# Shaping a minibinder against a Moraxella addiction module antidote protein

The target is the addiction module antidote protein from Moraxella, possibly a single domain of it: MKVSELKKFDPVDYMQSHEDIELFLEMAMTNGGGVEHIKQAFLVAEKARAKLDKENNEISLNDLIASAIAKVMTNQKSVQFG

The starting minibinder is: MENLTLEDLKLLLNEIMVTIIMEVARELVKKGKPGITNLTLKEIYENHGPKGDVLRLAKEAEAIEKEIKEIENQ

All structures and binding outcomes here are computational predictions, and none has been measured.

## The middle of helix 1 and the face of helix 3

The first candidate combines Glu15→Leu and Val18→Asp in the binder's helix 1, and it outperforms the starting design in silico by a wide margin. Leu15 still rests against the target's Gln40, though without the hydrogen bond that glutamate made. Asp18 keeps valine's contacts with target Phe24, Met27 and Ala28, and adds hydrogen bonds to His37 and the Ala28 backbone. Binder Leu11 also gains contact with target Gln40, and binder Met22 with target Asp20. Adding polar bonds while preserving packing may explain the gain, but neither substitution is tested alone. Both are kept in what becomes the working design.

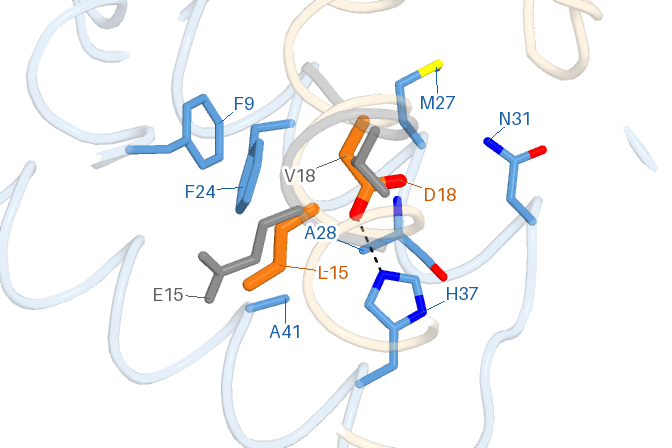
Val18→Asp and Glu15→Leu, with old side chains in gray, new ones in orange, and target residues including Phe24, Met27, Ala28 and His37 in blue. Here and below, any dashes link polar atoms that lie close in one sampled model; the description keeps to bonds found in a majority of the models.

With Leu57→Phe in helix 3, predicted affinity is far lower. Leucine sits against the target's aromatic Phe9 and Tyr14, where a larger, more rigid ring may not fit. That remains a guess, because the candidate yields no reliable bound structure to inspect. Leu57 stays.

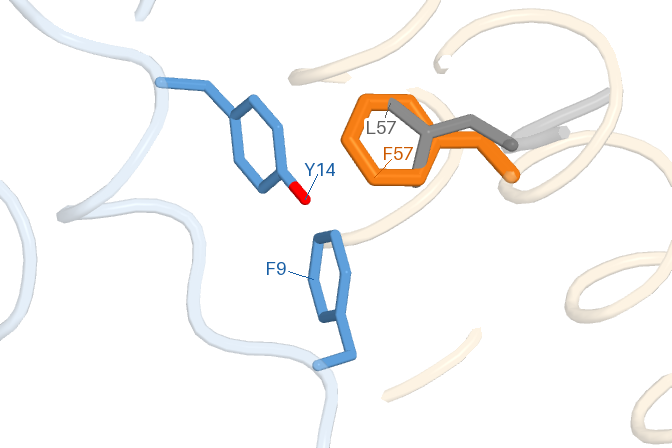
Leu57→Phe beside target Phe9 and Tyr14.

Back in helix 1, Ile21→Asn outperforms the working design in silico and is carried forward. Both side chains lie against target Met27, so the contacts do not explain the difference. Possibly an amide is better suited to these surroundings than a branched hydrocarbon.

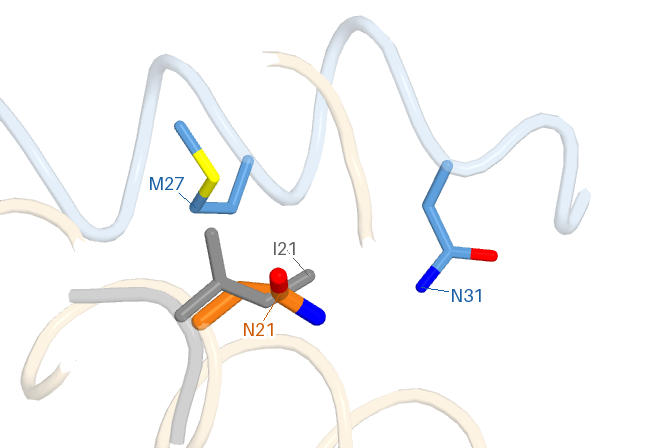
Ile21→Asn with target Met27 and Asn31.

At the same position, Asn21→Phe lowers predicted affinity. The ring keeps the contact with target Met27 and also reaches Asn31, but the binder shifts on the target. With both isoleucine and phenylalanine behind asparagine, this site seems to prefer a modest polar side chain, even when a hydrophobic one touches more. Asn21 is retained.

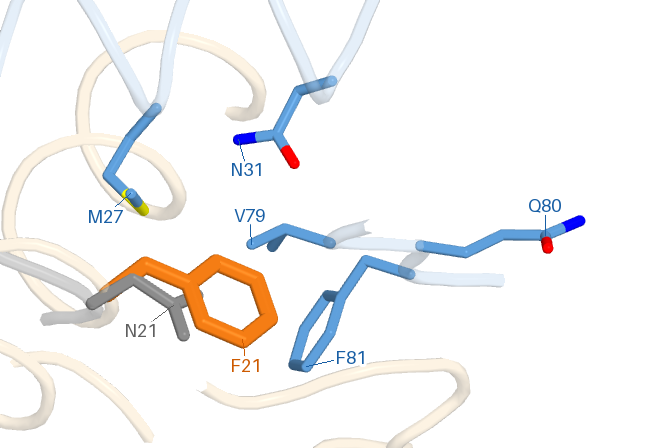
Asn21→Phe among target Met27, Asn31, Val79, Gln80 and Phe81.

The next candidate pairs Arg26→Pro in helix 1 with Leu57→Val in helix 3, and it underperforms in silico. Arg26 forms a salt bridge with target Asp20 and a hydrogen bond to the backbone of target Tyr14, whereas proline finds no lasting partner. The binder repositions, with Val57 meeting target Asn62 and Ala66 instead of Phe9 and Tyr14. Binder Leu11 now touches target Val35, and binder Ile16 touches target Phe42. Proline tends to disrupt helices and valine has less reach than leucine, so either could contribute. Neither is kept.

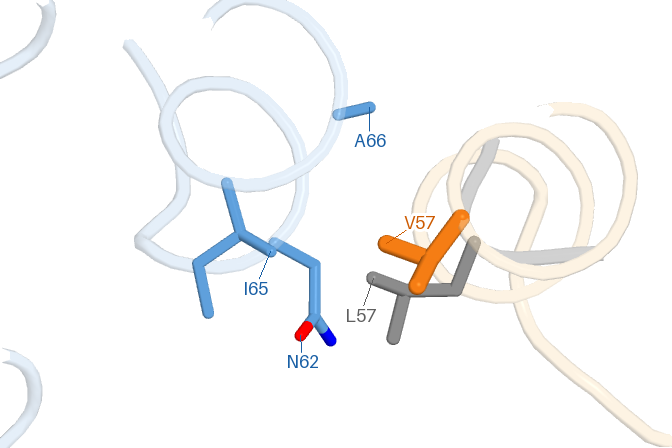
Leu57→Val near target Asn62, Ile65 and Ala66, with the old binder laid onto the new pose.

Glu60→Asp, in helix 3, gives a much lower predicted affinity. Glutamate leans against target Leu6, while the aspartate candidate cannot be placed on the target with confidence. Since the charge is unchanged, the cause may be aspartate's shorter reach or its weaker tendency to form helices. The working design keeps Glu60.

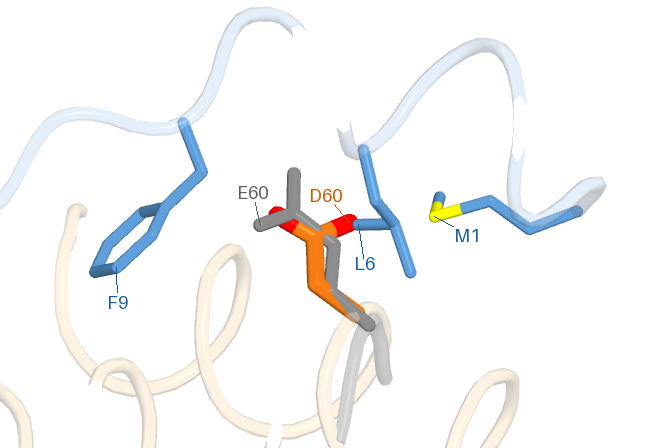
Glu60→Asp near target Met1, Leu6 and Phe9, with the candidate laid onto the earlier design's pose.

## The loop and the flanks of helix 1

In the loop after helix 1, Asn38→Ser leaves predicted affinity about the same. Asparagine touches target Met27 and hydrogen-bonds to its backbone and to Thr30. Serine contacts both residues, with a backbone hydrogen bond to Thr30, and the binder's neighboring Thr37 also settles against target Thr30. One small polar residue apparently stands in for another, and Asn38 remains.

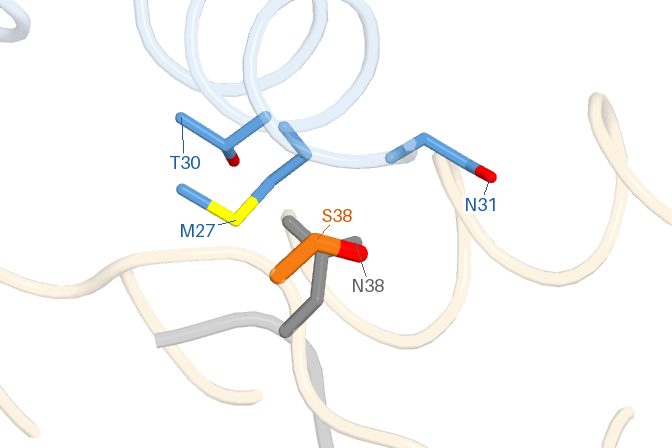
Asn38→Ser with target Met27, Thr30 and Asn31.

Predicted affinity is higher with Glu23→Met in helix 1. Glutamate only grazes target Tyr14, whereas methionine packs against it. The binder's position adjusts, bringing its Arg26 snugly against target Asp20 and its Asn38 against target Thr30. A flexible, nonpolar side chain plausibly suits the tyrosine ring better than a carboxylate, though the adjustments elsewhere may also help. Met23 joins the working design.

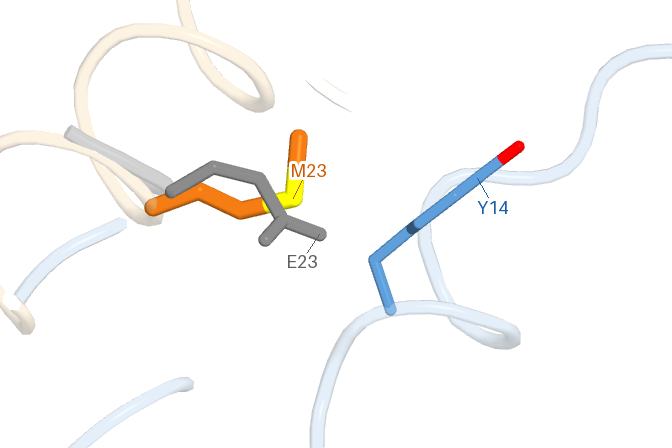
Glu23→Met beside target Tyr14.

Asp8→Glu, early in helix 1, performs on a par with the working design in silico. Neither side chain engages the target consistently, which probably explains why extra length with the same charge matters little. Asp8 is left in place.

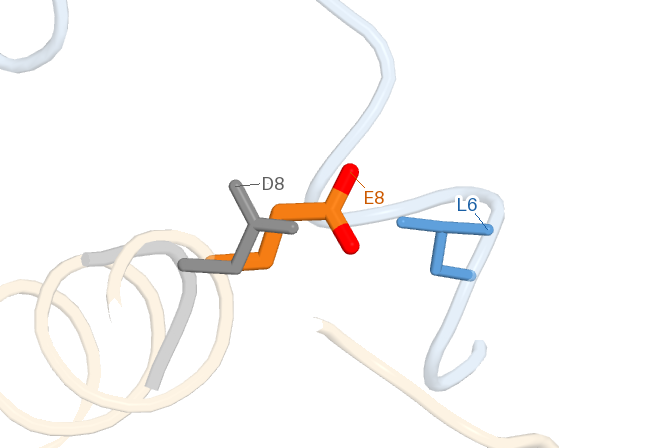
Asp8→Glu with target Leu6.

Combining Asn14→Ser in helix 1 with Gly35→Val in the loop makes little difference to predicted affinity. Binder Asn14 contacts target Asn31 and His37, with a backbone hydrogen bond to Asn31, and serine keeps only the His37 contact. Unlike glycine, Val35 brushes target Leu23, Glu26 and Met27, and binder Thr37 gains contact with the latter two. Losses and gains may cancel, or both may be minor. Neither substitution is adopted.

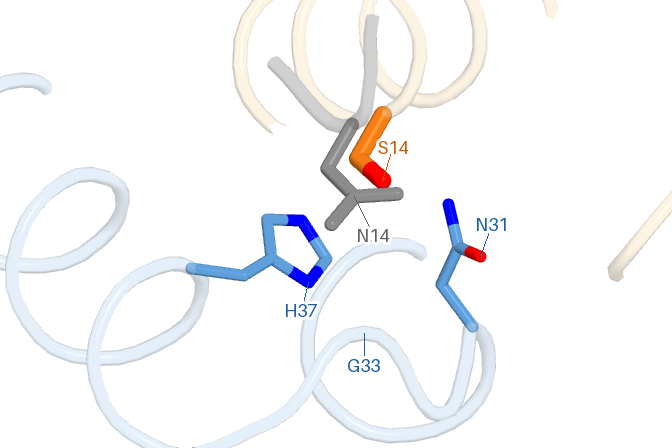
Asn14→Ser near target Asn31, Gly33 and His37.

A candidate with Asn38→Glu in the loop and Glu67→Leu in helix 3 underperforms in silico. Glu38 loses asparagine's hydrogen bonds to target Met27 and Thr30, and Leu67 loses a faint contact with target Val3. Binder Asn14 also stops packing against target Asn31, although binder Glu60 picks up target Met1. The lost loop bonds look the likelier cause, but the pair cannot establish that. Both substitutions are dropped.

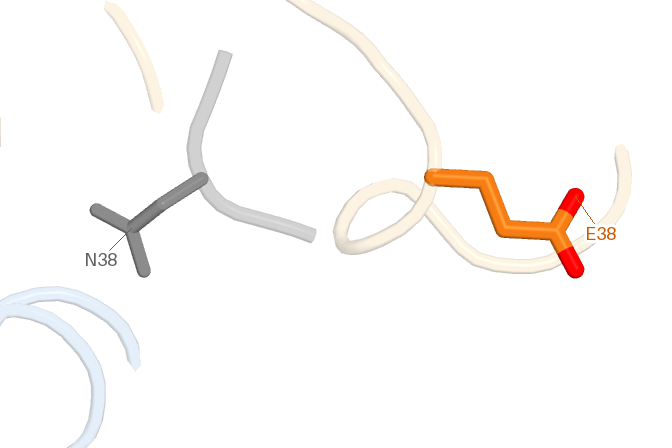
Asn38→Glu, with the old binder laid onto the new pose and no target residue near enough to draw.

When Asn21→Phe is paired with Asn38→Tyr, predicted affinity is far lower. Phe21 again touches target Met27 and Asn31, but Tyr38 has no stable hold on the target, and binder Asn14 loses both its packing and its backbone hydrogen bond with target Asn31. Phe21 alone was unfavorable in an earlier working design, and losing the loop's hydrogen bonds may add to that cost. Both asparagines stay.

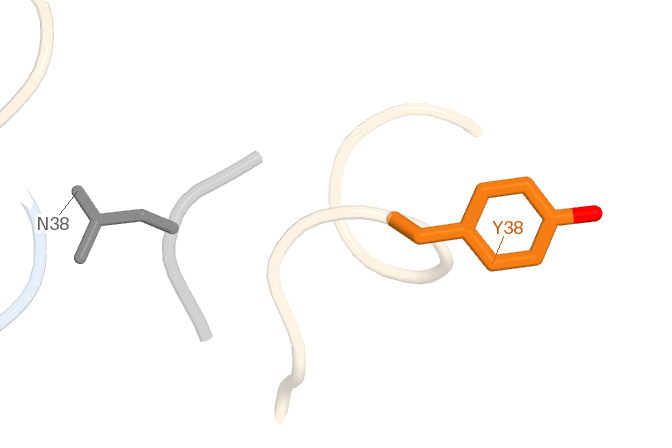
Asn38→Tyr, with the old binder overlaid on the new pose and no target residue within drawing range.

## Helix 1 opposite target Asp20 and His37

Arg26→Ile underperforms the working design in silico. Isoleucine only skims target Asp20 and Leu23, and it can supply neither the salt bridge to Asp20 nor the hydrogen bond to the target's Tyr14 backbone. This single substitution suggests that arginine's reach and charged tip matter, in keeping with the earlier candidate containing proline. Arg26 is retained.

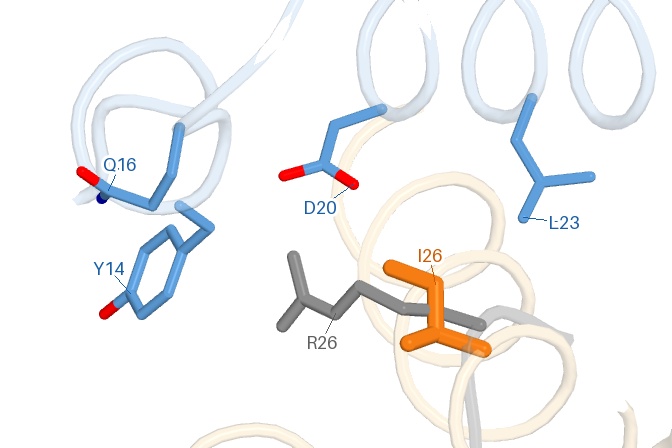
Arg26→Ile with target Tyr14, Gln16, Asp20 and Leu23.

Together, Met22→Tyr and Arg26→Tyr lower predicted affinity sharply. In the working design, Met22 nestles among target Tyr14, Met15, Asp20, Leu23 and Phe24, one helical turn from Arg26. No trustworthy bound arrangement emerges for the candidate, so its contacts are unknown. Crowding at position 22 and loss of charge at position 26 are both plausible causes, and neither tyrosine is kept.

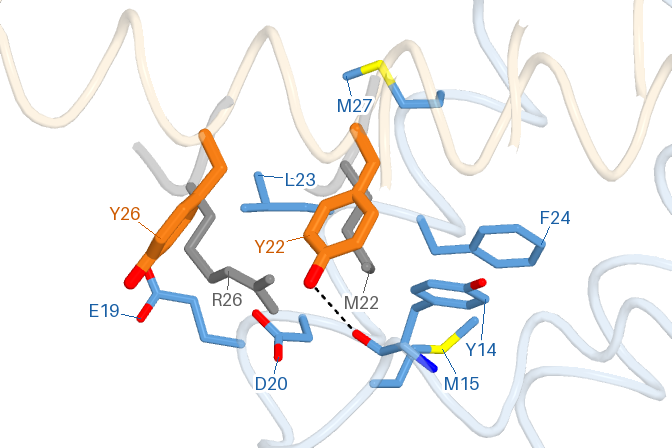
Met22→Tyr and Arg26→Tyr among target residues including Tyr14, Met15, Asp20, Leu23 and Phe24.

With Asn14→His, predicted affinity is essentially unchanged. Histidine preserves the contacts with target Asn31 and His37, adds a hydrogen bond to Asn31 and reaches Gly33. Elsewhere, binder Glu60 gains target Met1, while packing is lost between binder Leu11 and target Glu36 and between binder Asn38 and target Thr30. The richer local contacts bring no clear net benefit, so Asn14 stays.

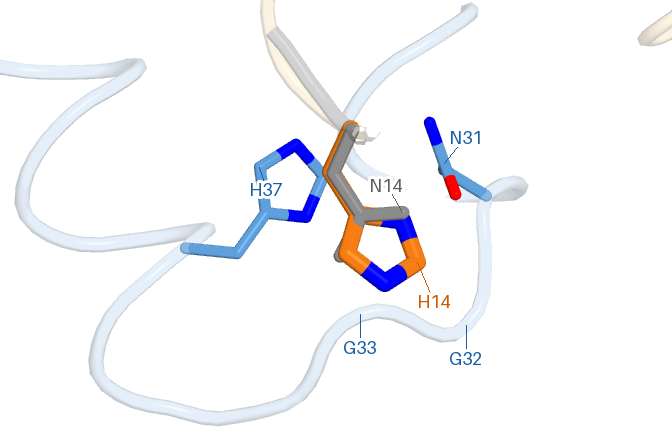
Asn14→His beside target Asn31, Gly32, Gly33 and His37.

The Met22→His candidate underperforms in silico. Histidine keeps most of methionine's neighbors but loses target Met15. It hydrogen-bonds to the backbone of target Tyr14, while binder Arg26 loses its own bond to that backbone. Binder Asp18 gains a bond to the backbone of target Ala28. The largely hydrophobic patch around position 22 seems to favor a pliable nonpolar chain over a polar ring, and Met22 is kept.

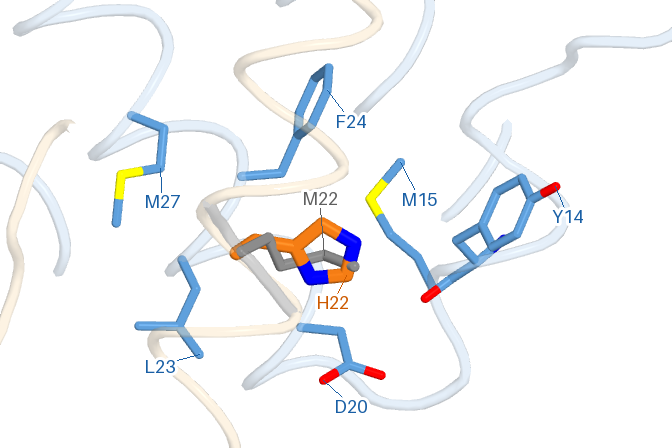
Met22→His among target Tyr14, Met15, Asp20, Leu23, Phe24 and Met27.

Asn14→Leu roughly matches the working design in silico and is not adopted. Leucine lies against target Gly33 and His37 but lets go of Asn31, which binder Asn38 now touches. Taken with the histidine and serine candidates, this suggests that binder position 14 tolerates quite different chemistries.

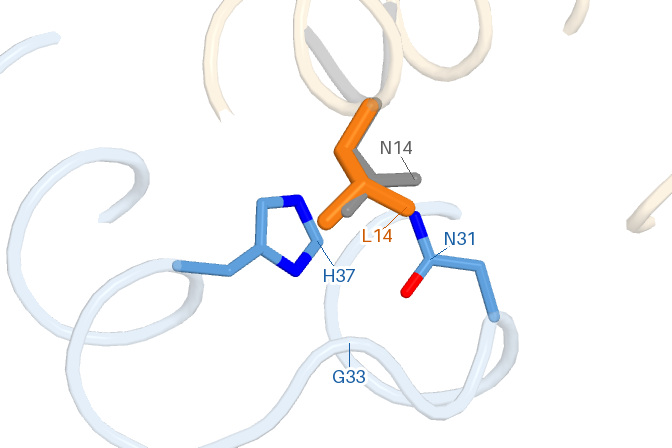
Asn14→Leu near target Asn31, Gly33 and His37.

## The whole interface

The best design overall carries Glu15→Leu, Val18→Asp, Ile21→Asn and Glu23→Met, and its predicted affinity is far higher than that of the starting design.

Its sequence is: MENLTLEDLKLLLNLIMDTINMMVARELVKKGKPGITNLTLKEIYENHGPKGDVLRLAKEAEAIEKEIKEIENQ

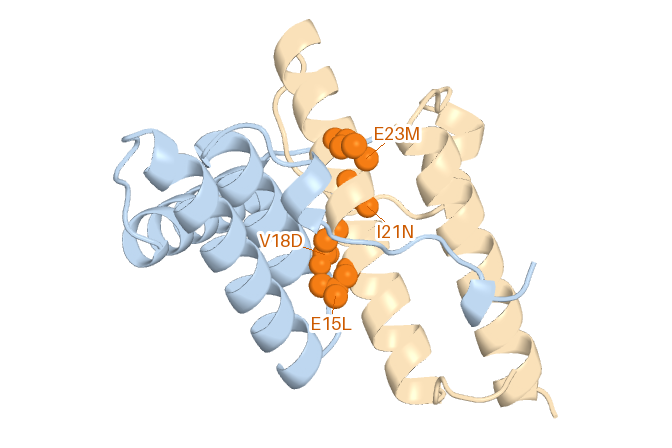
The final complex, with the target in pale blue, the binder in pale orange and side chains that differ from the start as orange spheres.

The predictions favor a binder that covers the target's nonpolar surface with aliphatic or flexible side chains: Leu57 against target Phe9 and Tyr14, Met23 against target Tyr14, and Met22 in the patch that includes target Met15, Leu23 and Phe24. Beside target Leu6, they strongly prefer glutamate to aspartate at binder position 60.

They also favor specific polar partners. Binder Arg26 pairs with target Asp20. Binder Asp18, favored jointly with Leu15, hydrogen-bonds to target Asn31 and His37 in the final model. Near target Met27 and Thr30, compact polar residues do best, with asparagine at binder position 21 and asparagine or serine at 38. Binder positions 8 and 14 tolerate the substitutions tried.

On these predictions, avoid rings at binder positions 21, 22 and 57, a shorter side chain at 60, and the loss of arginine at 26. Glutamate or tyrosine at 38 and proline within helix 1 also look unfavorable, although each appears only alongside another substitution.